# A nanobody against a HicB family antitoxin

A phenylalanine stands out among the charged side chains on one helix of the target, a type II toxin-antitoxin system HicB family antitoxin from Bifidobacterium. That helix and a neighbouring set of strands formed the site for a nanobody binder.

Target sequence: MKKLKKIKAICRRSDNWWAIEVPEIPGLYTQARRLDQVEDEVRDAARMLGVAPIEIQIDVRIDDDTRQMVDELFAKRTEARKAQEEASRLTRSAVVALRGKGLTVRDVEAMTGVSPQRVSALQHA

Starting nanobody: DVQLVESGGGLVNPGGSLRLSCAASGRTSSDYALGWFRQAPGKEREFVVAIKRSGSTYDAVSLEGRFTISRDNAKNTVYLQINSLRPEDTAVYYCASLYARGSIIFPSPSSALYWGQGTLVTVSS

A model of the two together, with the target as the first chain:
Amino acid sequence: MKKLKKIKAICRRSDNWWAIEVPEIPGLYTQARRLDQVEDEVRDAARMLGVAPIEIQIDVRIDDDTRQMVDELFAKRTEARKAQEEASRLTRSAVVALRGKGLTVRDVEAMTGVSPQRVSALQHA
Amino acid sequence: DVQLVESGGGLVNPGGSLRLSCAASGRTSSDYALGWFRQAPGKEREFVVAIKRSGSTYDAVSLEGRFTISRDNAKNTVYLQINSLRPEDTAVYYCASLYARGSIIFPSPSSALYWGQGTLVTVSS
């Protein structure tokens, strides 16, 4: 059994299946219904060709329109995560400042929407 | 917040090798991969390679195996070994923290939460 350190499974959509090609193993072409099945299908096909890959990188090849849609999704999720992190920092700063001015935990809740329990927790951080 | 600091760039002859380092500091989660992008003069920033905390790697198909990423979890540092350098590898190399969901990384600049300042690699013609 010939061992390979790392191979790439190039996956392209064909009707309702993922067509799989592995350039590092000549003659290896297989398919899978779902992406989570690709590794097992590739290992099975490679074994029949006398090859045992250690690591398999799954490369999903899709049309430009679909790729752009996925990229926009991740861009928006990245923006949202950054905004949430900023809001958390601002919340801590506001709570500390308002409590330092003598506002009660209930007044801080009224002004910020942060529960009294969380106001107390943020002060001890 | 995560800080990423690159080092190891410089001027090299064609066919030579270079090792870039990226030290990560701050809070990181298991959901993030660390990786490298590069931006050649006049071109868009492009994905080079990434590595998960688990050690699994993802590289761009066009790199022909000349780029190897590794990780030292104890130092929270990733390394990029670049071999057989060509003039077209001349670029600013950026370390990035990539937000990944699921088992497949979709490596584009829009998935990066944090960027390093970049380190310049110049391959003489």

All structures and binding outcomes here were estimated by computation, and none was measured. Numbering runs sequentially along each chain, not by an antibody scheme. Every mutation was in the nanobody, and each variant was compared with the template, the best design up to that point.

## Methionine in place of Tyr32, asparagine of Tyr99, glycine of Ser108, isoleucine of Tyr114

The complex was predicted to be far weaker than the template's. In CDR3, Tyr99 had hydrogen-bonded to target Arg81, and Tyr114 to target Glu85. Removing both may have loosened the hold on the helix, but no reliable pose emerged.

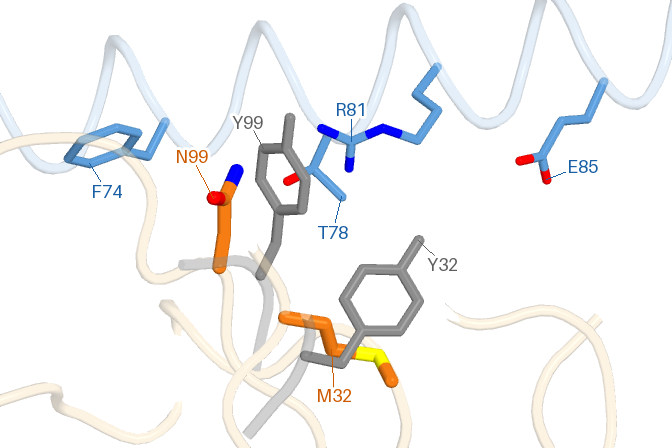
Asparagine 99 and methionine 32 near target Phe74, Arg81 and Glu85, with old side chains gray, new ones orange and target residues blue. In every panel, a dashed line is a polar contact in that particular model; the text follows the consensus of the predictions, so the two can differ.

## Valine in place of Ser56, arginine of Tyr58, asparagine of Leu113

The computed change in binding was a large decrease. Tyr58 in CDR2 had rested on target Gln57, and Leu113 in CDR3 on target Thr78 and Lys82. The more polar replacements perhaps packed poorly, though the variant's placement was uncertain.

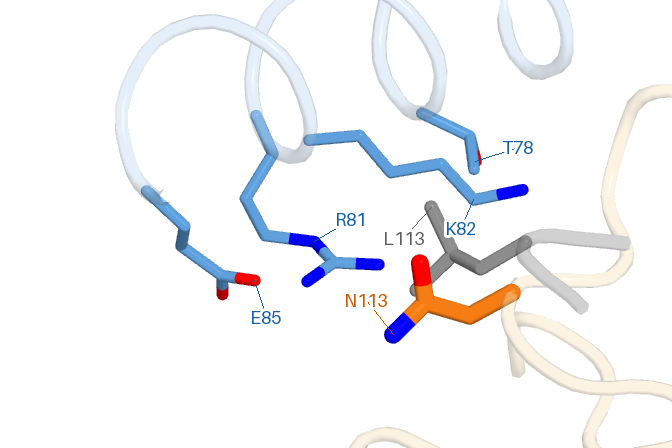
Asparagine in place of Leu113, beside target Thr78, Arg81 and Lys82.

## Arginine in place of Thr57, phenylalanine of Tyr99, leucine of Ala112

The target was expected to find this variant a looser partner. Thr57 had hydrogen-bonded to target Lys6, which arginine might repel, and phenylalanine lacked the hydroxyl Tyr99 offered to target Arg81. No dependable pose confirmed either explanation.

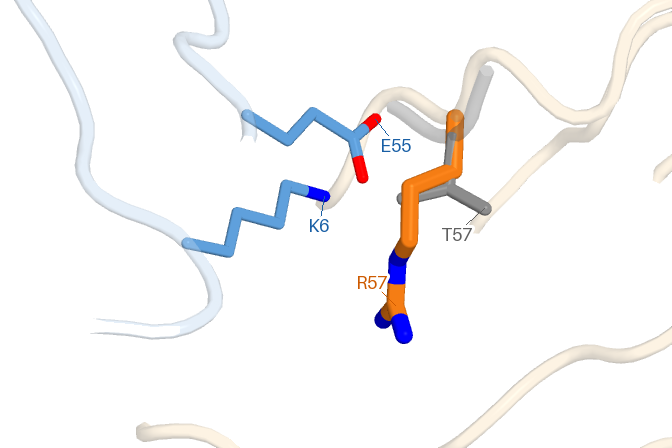
Arginine in place of Thr57, overlaid on the template's pose near target Lys6 and Glu55.

## Lysine in place of Tyr58, arginine of Ile104, tyrosine of Phe106, glutamate of Leu113

Modelled engagement waned sharply, and the variant found no clear pose. Ile104 had touched target Leu35, and Phe106 target Val70 and Phe74. Charged and polar groups probably suited this oily patch poorly.

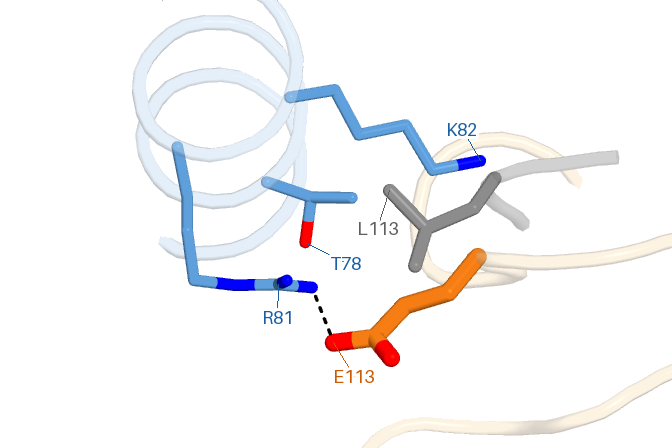
Glutamate in place of Leu113, beside target Thr78, Arg81 and Lys82.

## Phenylalanine in place of Tyr32, proline of Ser110, valine of Leu113

Predicted binding was enhanced, and all three mutations entered the template. In CDR1, Phe32 packed against target Arg81, which tyrosine had only grazed, while Tyr99 lost its packing there. Pro110 exchanged serine's hydrogen bond to target Asp71 for packing and may have stiffened CDR3. Val113 kept the contact with target Thr78 and the backbone bond to Lys82.

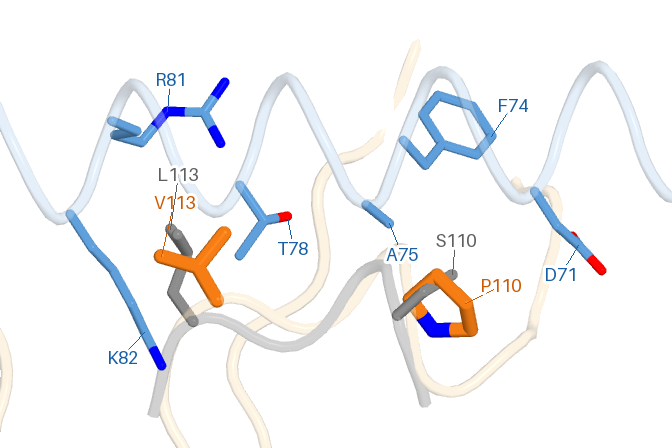
Proline 110 and valine 113 along target Asp71, Ala75, Thr78 and Lys82.

## Leucine in place of Tyr99, aspartate of Ser108

This variant was modelled as binding much less tightly, with no trustworthy pose. Tyr99 had only brushed the helix, but Ser108 had hydrogen-bonded to target Asp71, which an aspartate would probably repel.

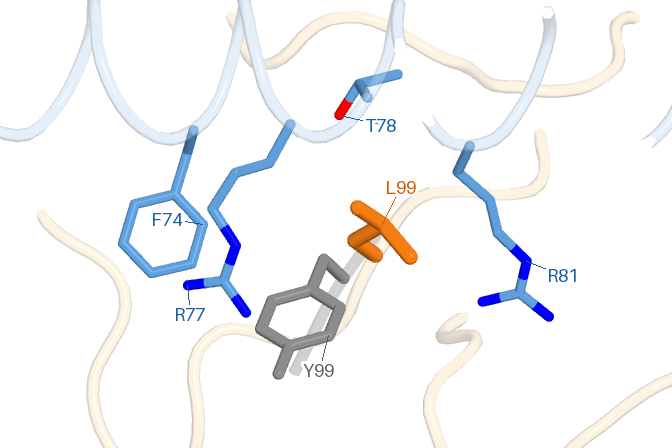
Leucine in place of Tyr99, near target Phe74, Arg77 and Arg81.

## Tyrosine in place of Phe32, arginine of Tyr99, serine of Pro110, leucine of Val113

The estimated change in affinity was a decrease. Three mutations restored starting residues, and Tyr32 and Ser110 formed hydrogen bonds to target Arg81 and Asp71. Arg99 merely skimmed target Arg77, a like charge. The reversions, the arginine or both could have been responsible.

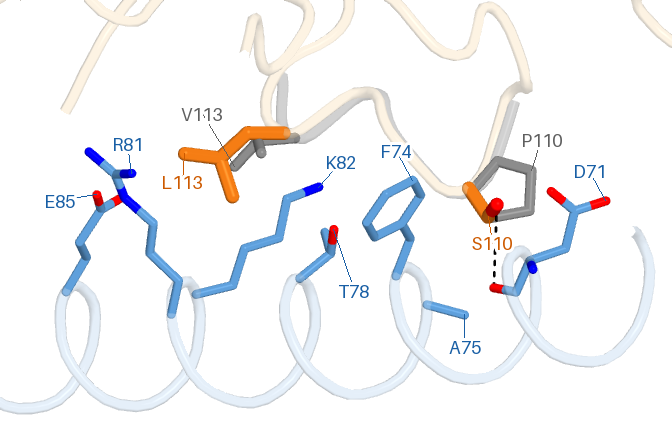
Serine 110 and leucine 113 along target Asp71, Ala75, Thr78 and Arg81.

## Arginine in place of both Tyr58 and Tyr114

The target was predicted to find this a far looser partner. The tyrosines had packed on target Gln57 and bonded to target Glu85. Nearby positive residues, target Lys6 and Arg81, may have disfavored arginines, but the pose was unresolved.

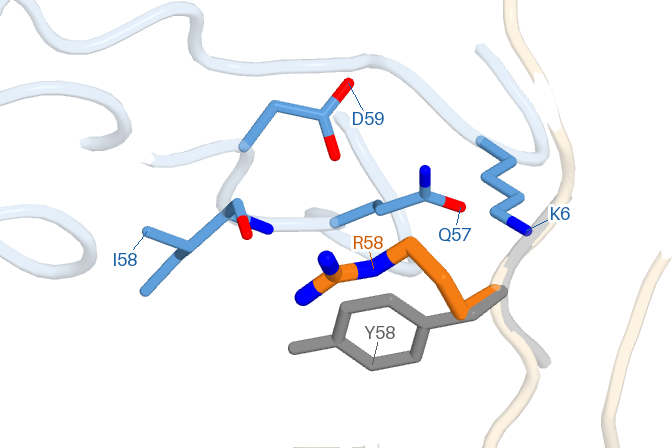
Arginine in place of Tyr58, overlaid on the template's pose near target Lys6, Gln57 and Asp59.

## Methionine in place of Tyr99, isoleucine of Ser108

Computed engagement weakened. Met99 gained packing on target Phe74, Arg77 and Thr78. However, Ile108 could only lean on target Asp71, where serine had hydrogen-bonded, and Pro110 lost that contact. Covering a carboxylate without bonding to it may have outweighed the gain.

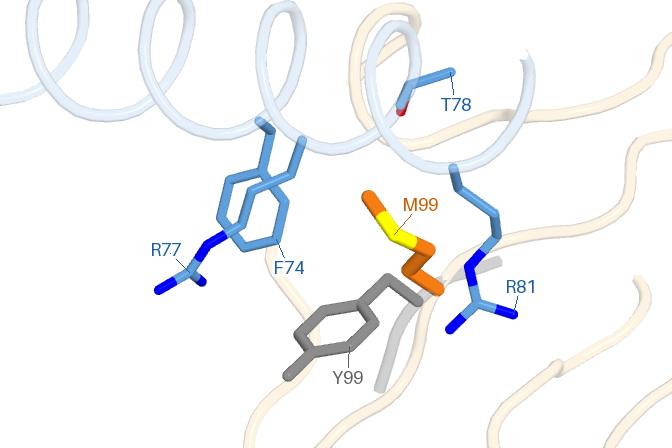
Methionine in place of Tyr99, beside target Phe74, Arg77 and Thr78.

## Serine in place of Arg53, phenylalanine of Tyr58 and Arg101, leucine of Phe106

Predicted binding improved, and this variant became the template. Arg101 in CDR3 had sat near target Arg77, whereas Phe101 packed on target Phe74, plausibly trading repulsion for aromatic contact. Leu106 kept target Val60 but released Phe74. Phe58 touched target Asp59 as well as Gln57, and position 53 had no steady contact. The four together prevailed although Asp1 lost a salt bridge and Pro110 two contacts.

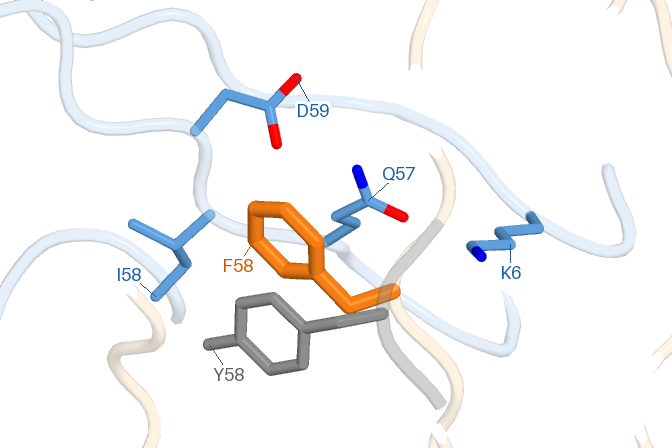
Phenylalanine in place of Tyr58, beside target Gln57 and Asp59.

## Glutamate in place of Thr57, serine of Asp59, leucine of Ile104

The modelled complex was much weaker than the template's. The nanobody's Asp59 had formed salt bridges with target Lys6 and Lys8, and serine offered only hydrogen bonds. Glu57 bridged to target Lys6 and Leu104 bonded to the backbone of target Val60, but these gains apparently did not compensate.

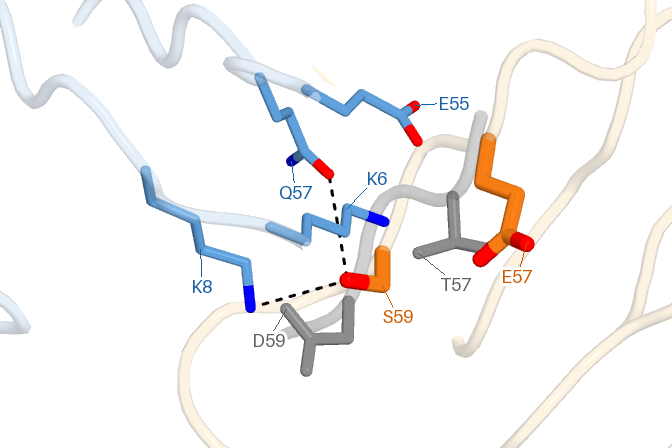
Serine 59 and glutamate 57 facing target Lys6, Lys8, Glu55 and Gln57.

## Arginine in place of Ser56, valine of Leu98

The computed change in binding was an increase, and both mutations were carried forward. Ser56 had scarcely reached target Glu55, but Arg56 formed a salt bridge with target Glu39 and bonded to the backbone of target Ile56. Thr57, Ala60 and Leu106 also gained hydrogen bonds. Position 98 had no steady contact, so arginine was the likelier cause, though it was not tested alone.

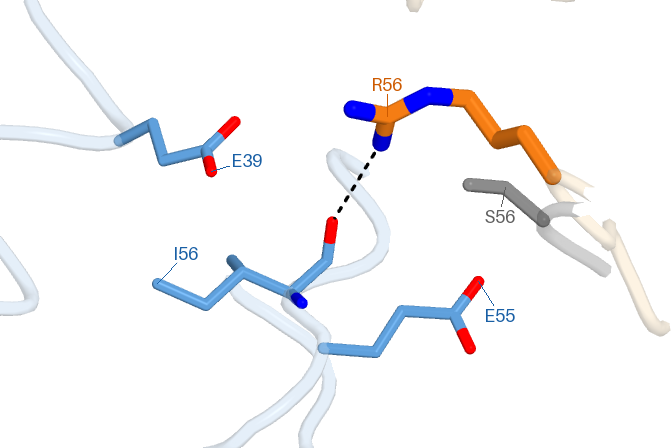
Arginine in place of Ser56, near target Glu39, Glu55 and Ile56.

## Aspartate in place of Arg56, histidine of Phe101, tryptophan of Val113

The target was expected to hold this variant more loosely. Asp56 lost the bridge to target Glu39, and His101 left target Phe74. The pose shifted, with Trp113 lying on target Phe74 and Ala75, apparently a poor exchange.

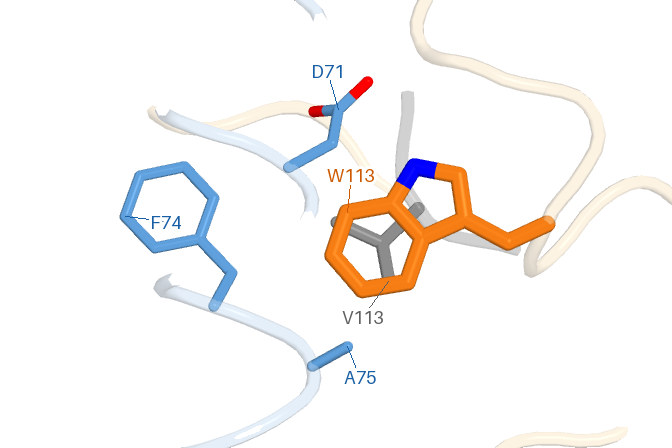
Tryptophan in place of Val113 near target Phe74 and Ala75, with the template overlaid on the new pose.

## Aspartate in place of Phe58, glutamate of Pro110

Predicted engagement fell steeply, leaving no credible pose. Phe58 had packed on target Gln57, and Pro110 on target Asp71. The new carboxylates may have been repelled by target Asp59 and Asp71.

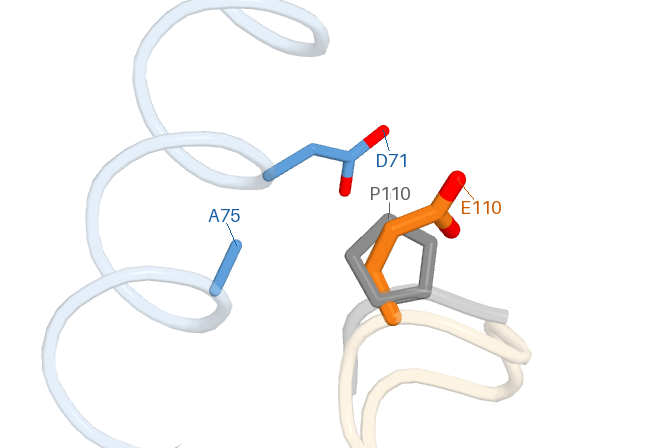
Glutamate in place of Pro110, near target Asp71 and Ala75.

## Threonine in place of Phe32, valine of Leu106, phenylalanine of Ser108, glutamine of Pro110

Modelled binding was greatly diminished. Phe32 had covered target Arg81, Leu106 target Val60 and Val70, and Ser108 and Pro110 had met target Asp71. Without a convincing pose, these possible losses could not be separated.

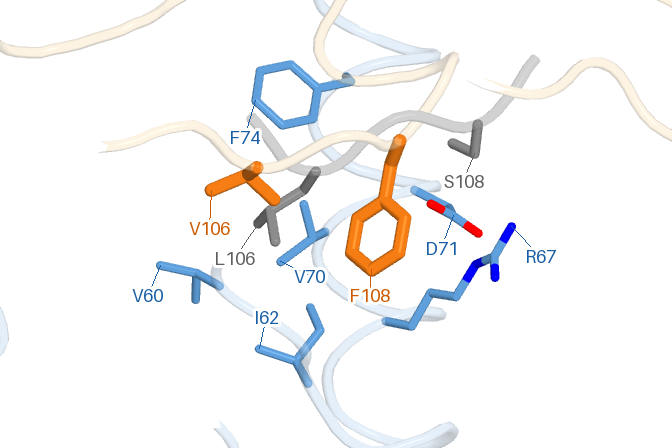
Valine 106 and phenylalanine 108 near target Val60, Val70 and Asp71.

## Leucine in place of Asp59, valine of Ser111

This variant was predicted to bind far less tightly and could not be placed reliably. Ser111 had touched target Phe74. The likelier cost was leucine's inability to form salt bridges with target Lys6 and Lys8.

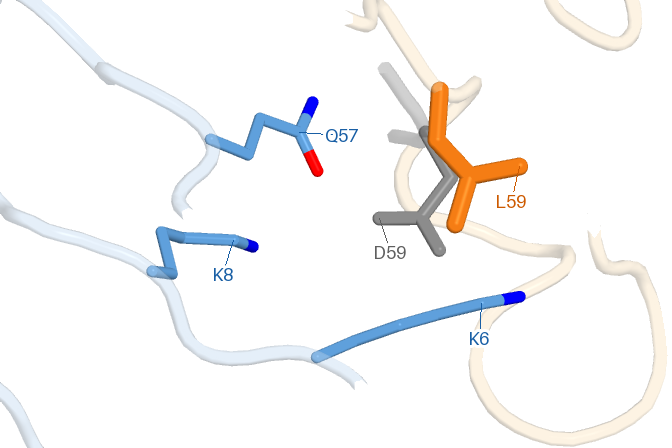
Leucine in place of Asp59, facing target Lys6, Lys8 and Gln57.

## Aspartate in place of Thr57, leucine of Phe101

Estimated affinity showed a large decrease. Thr57 had hydrogen-bonded to both target Lys6 and Glu55, while Asp57 attracted the lysine but crowded the glutamate with like charge. Leu101 hardly reached target Phe74, and Leu106 lost its packing. A new bridge from Arg56 to target Glu55 was apparently not enough.

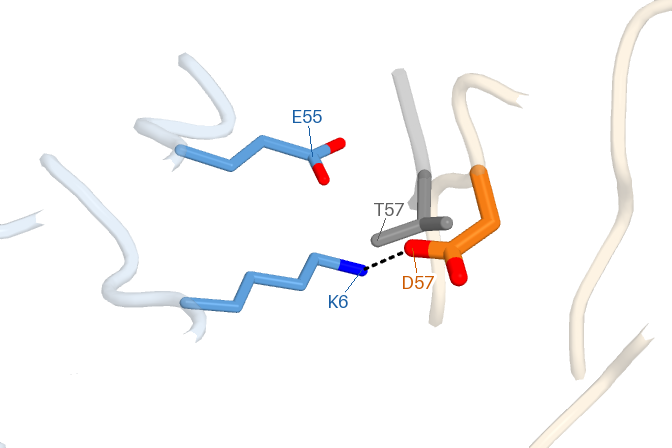
Aspartate in place of Thr57, near target Lys6 and Glu55.

## Serine in place of Thr57 and Asp59, leucine of Phe58, tyrosine of Phe101

The target was predicted to find this a much looser partner, and no firm pose appeared. Three mutations altered the CDR2 stretch along the target's strands and removed the charge that paired with its two lysines. Tyrosine might also have disturbed the contact with target Phe74.

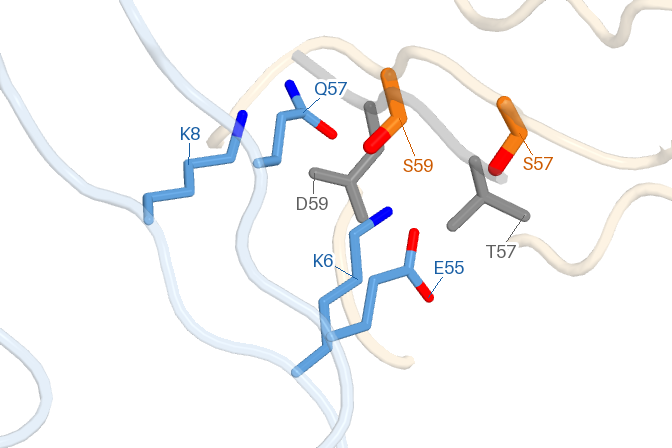
Serines 57 and 59 near target Lys6, Lys8, Glu55 and Gln57.

## What the target wanted from a binder

The best design was the variant that introduced Arg56 and Val98. It was predicted to bind far better than the starting nanobody, with a moderately confident interface.

Final nanobody: DVQLVESGGGLVNPGGSLRLSCAASGRTSSDFALGWFRQAPGKEREFVVAIKSSGRTFDAVSLEGRFTISRDNAKNTVYLQINSLRPEDTAVYYCASVYAFGSIILPSPPSAVYWGQGTLVTVSS

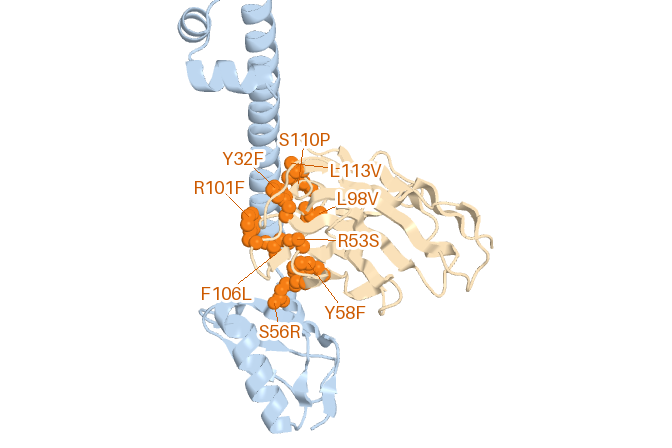
The whole final complex, with the target pale blue, the nanobody pale orange and side chains that differ from the start as orange spheres.

Every variant combined mutations, so preferences at single positions remained inferences. On the strand side, the predictions favored complementary polar groups in CDR2: arginine at 56 for target Glu39, neutral threonine at 57 for target Lys6 and Glu55, and aspartate at 59 for target Lys6 and Lys8. An aromatic ring at 58 suited target Gln57.

Toward the helix, they favored aromatics at 99 and 101 against target Phe74, phenylalanine at 32 against target Arg81, and Tyr114 bonding to target Glu85. Aliphatic residues at 104 and 106 covered target Leu35, Ile58, Val60 and Val70. Ser108 and Pro110 suited target Asp71, with a compact valine at 113 near target Lys82.

The predictions disfavored charge at 57 or 58, loss of the acid at 59, acids or bulky groups beside target Asp71, and positive charge near target Arg77.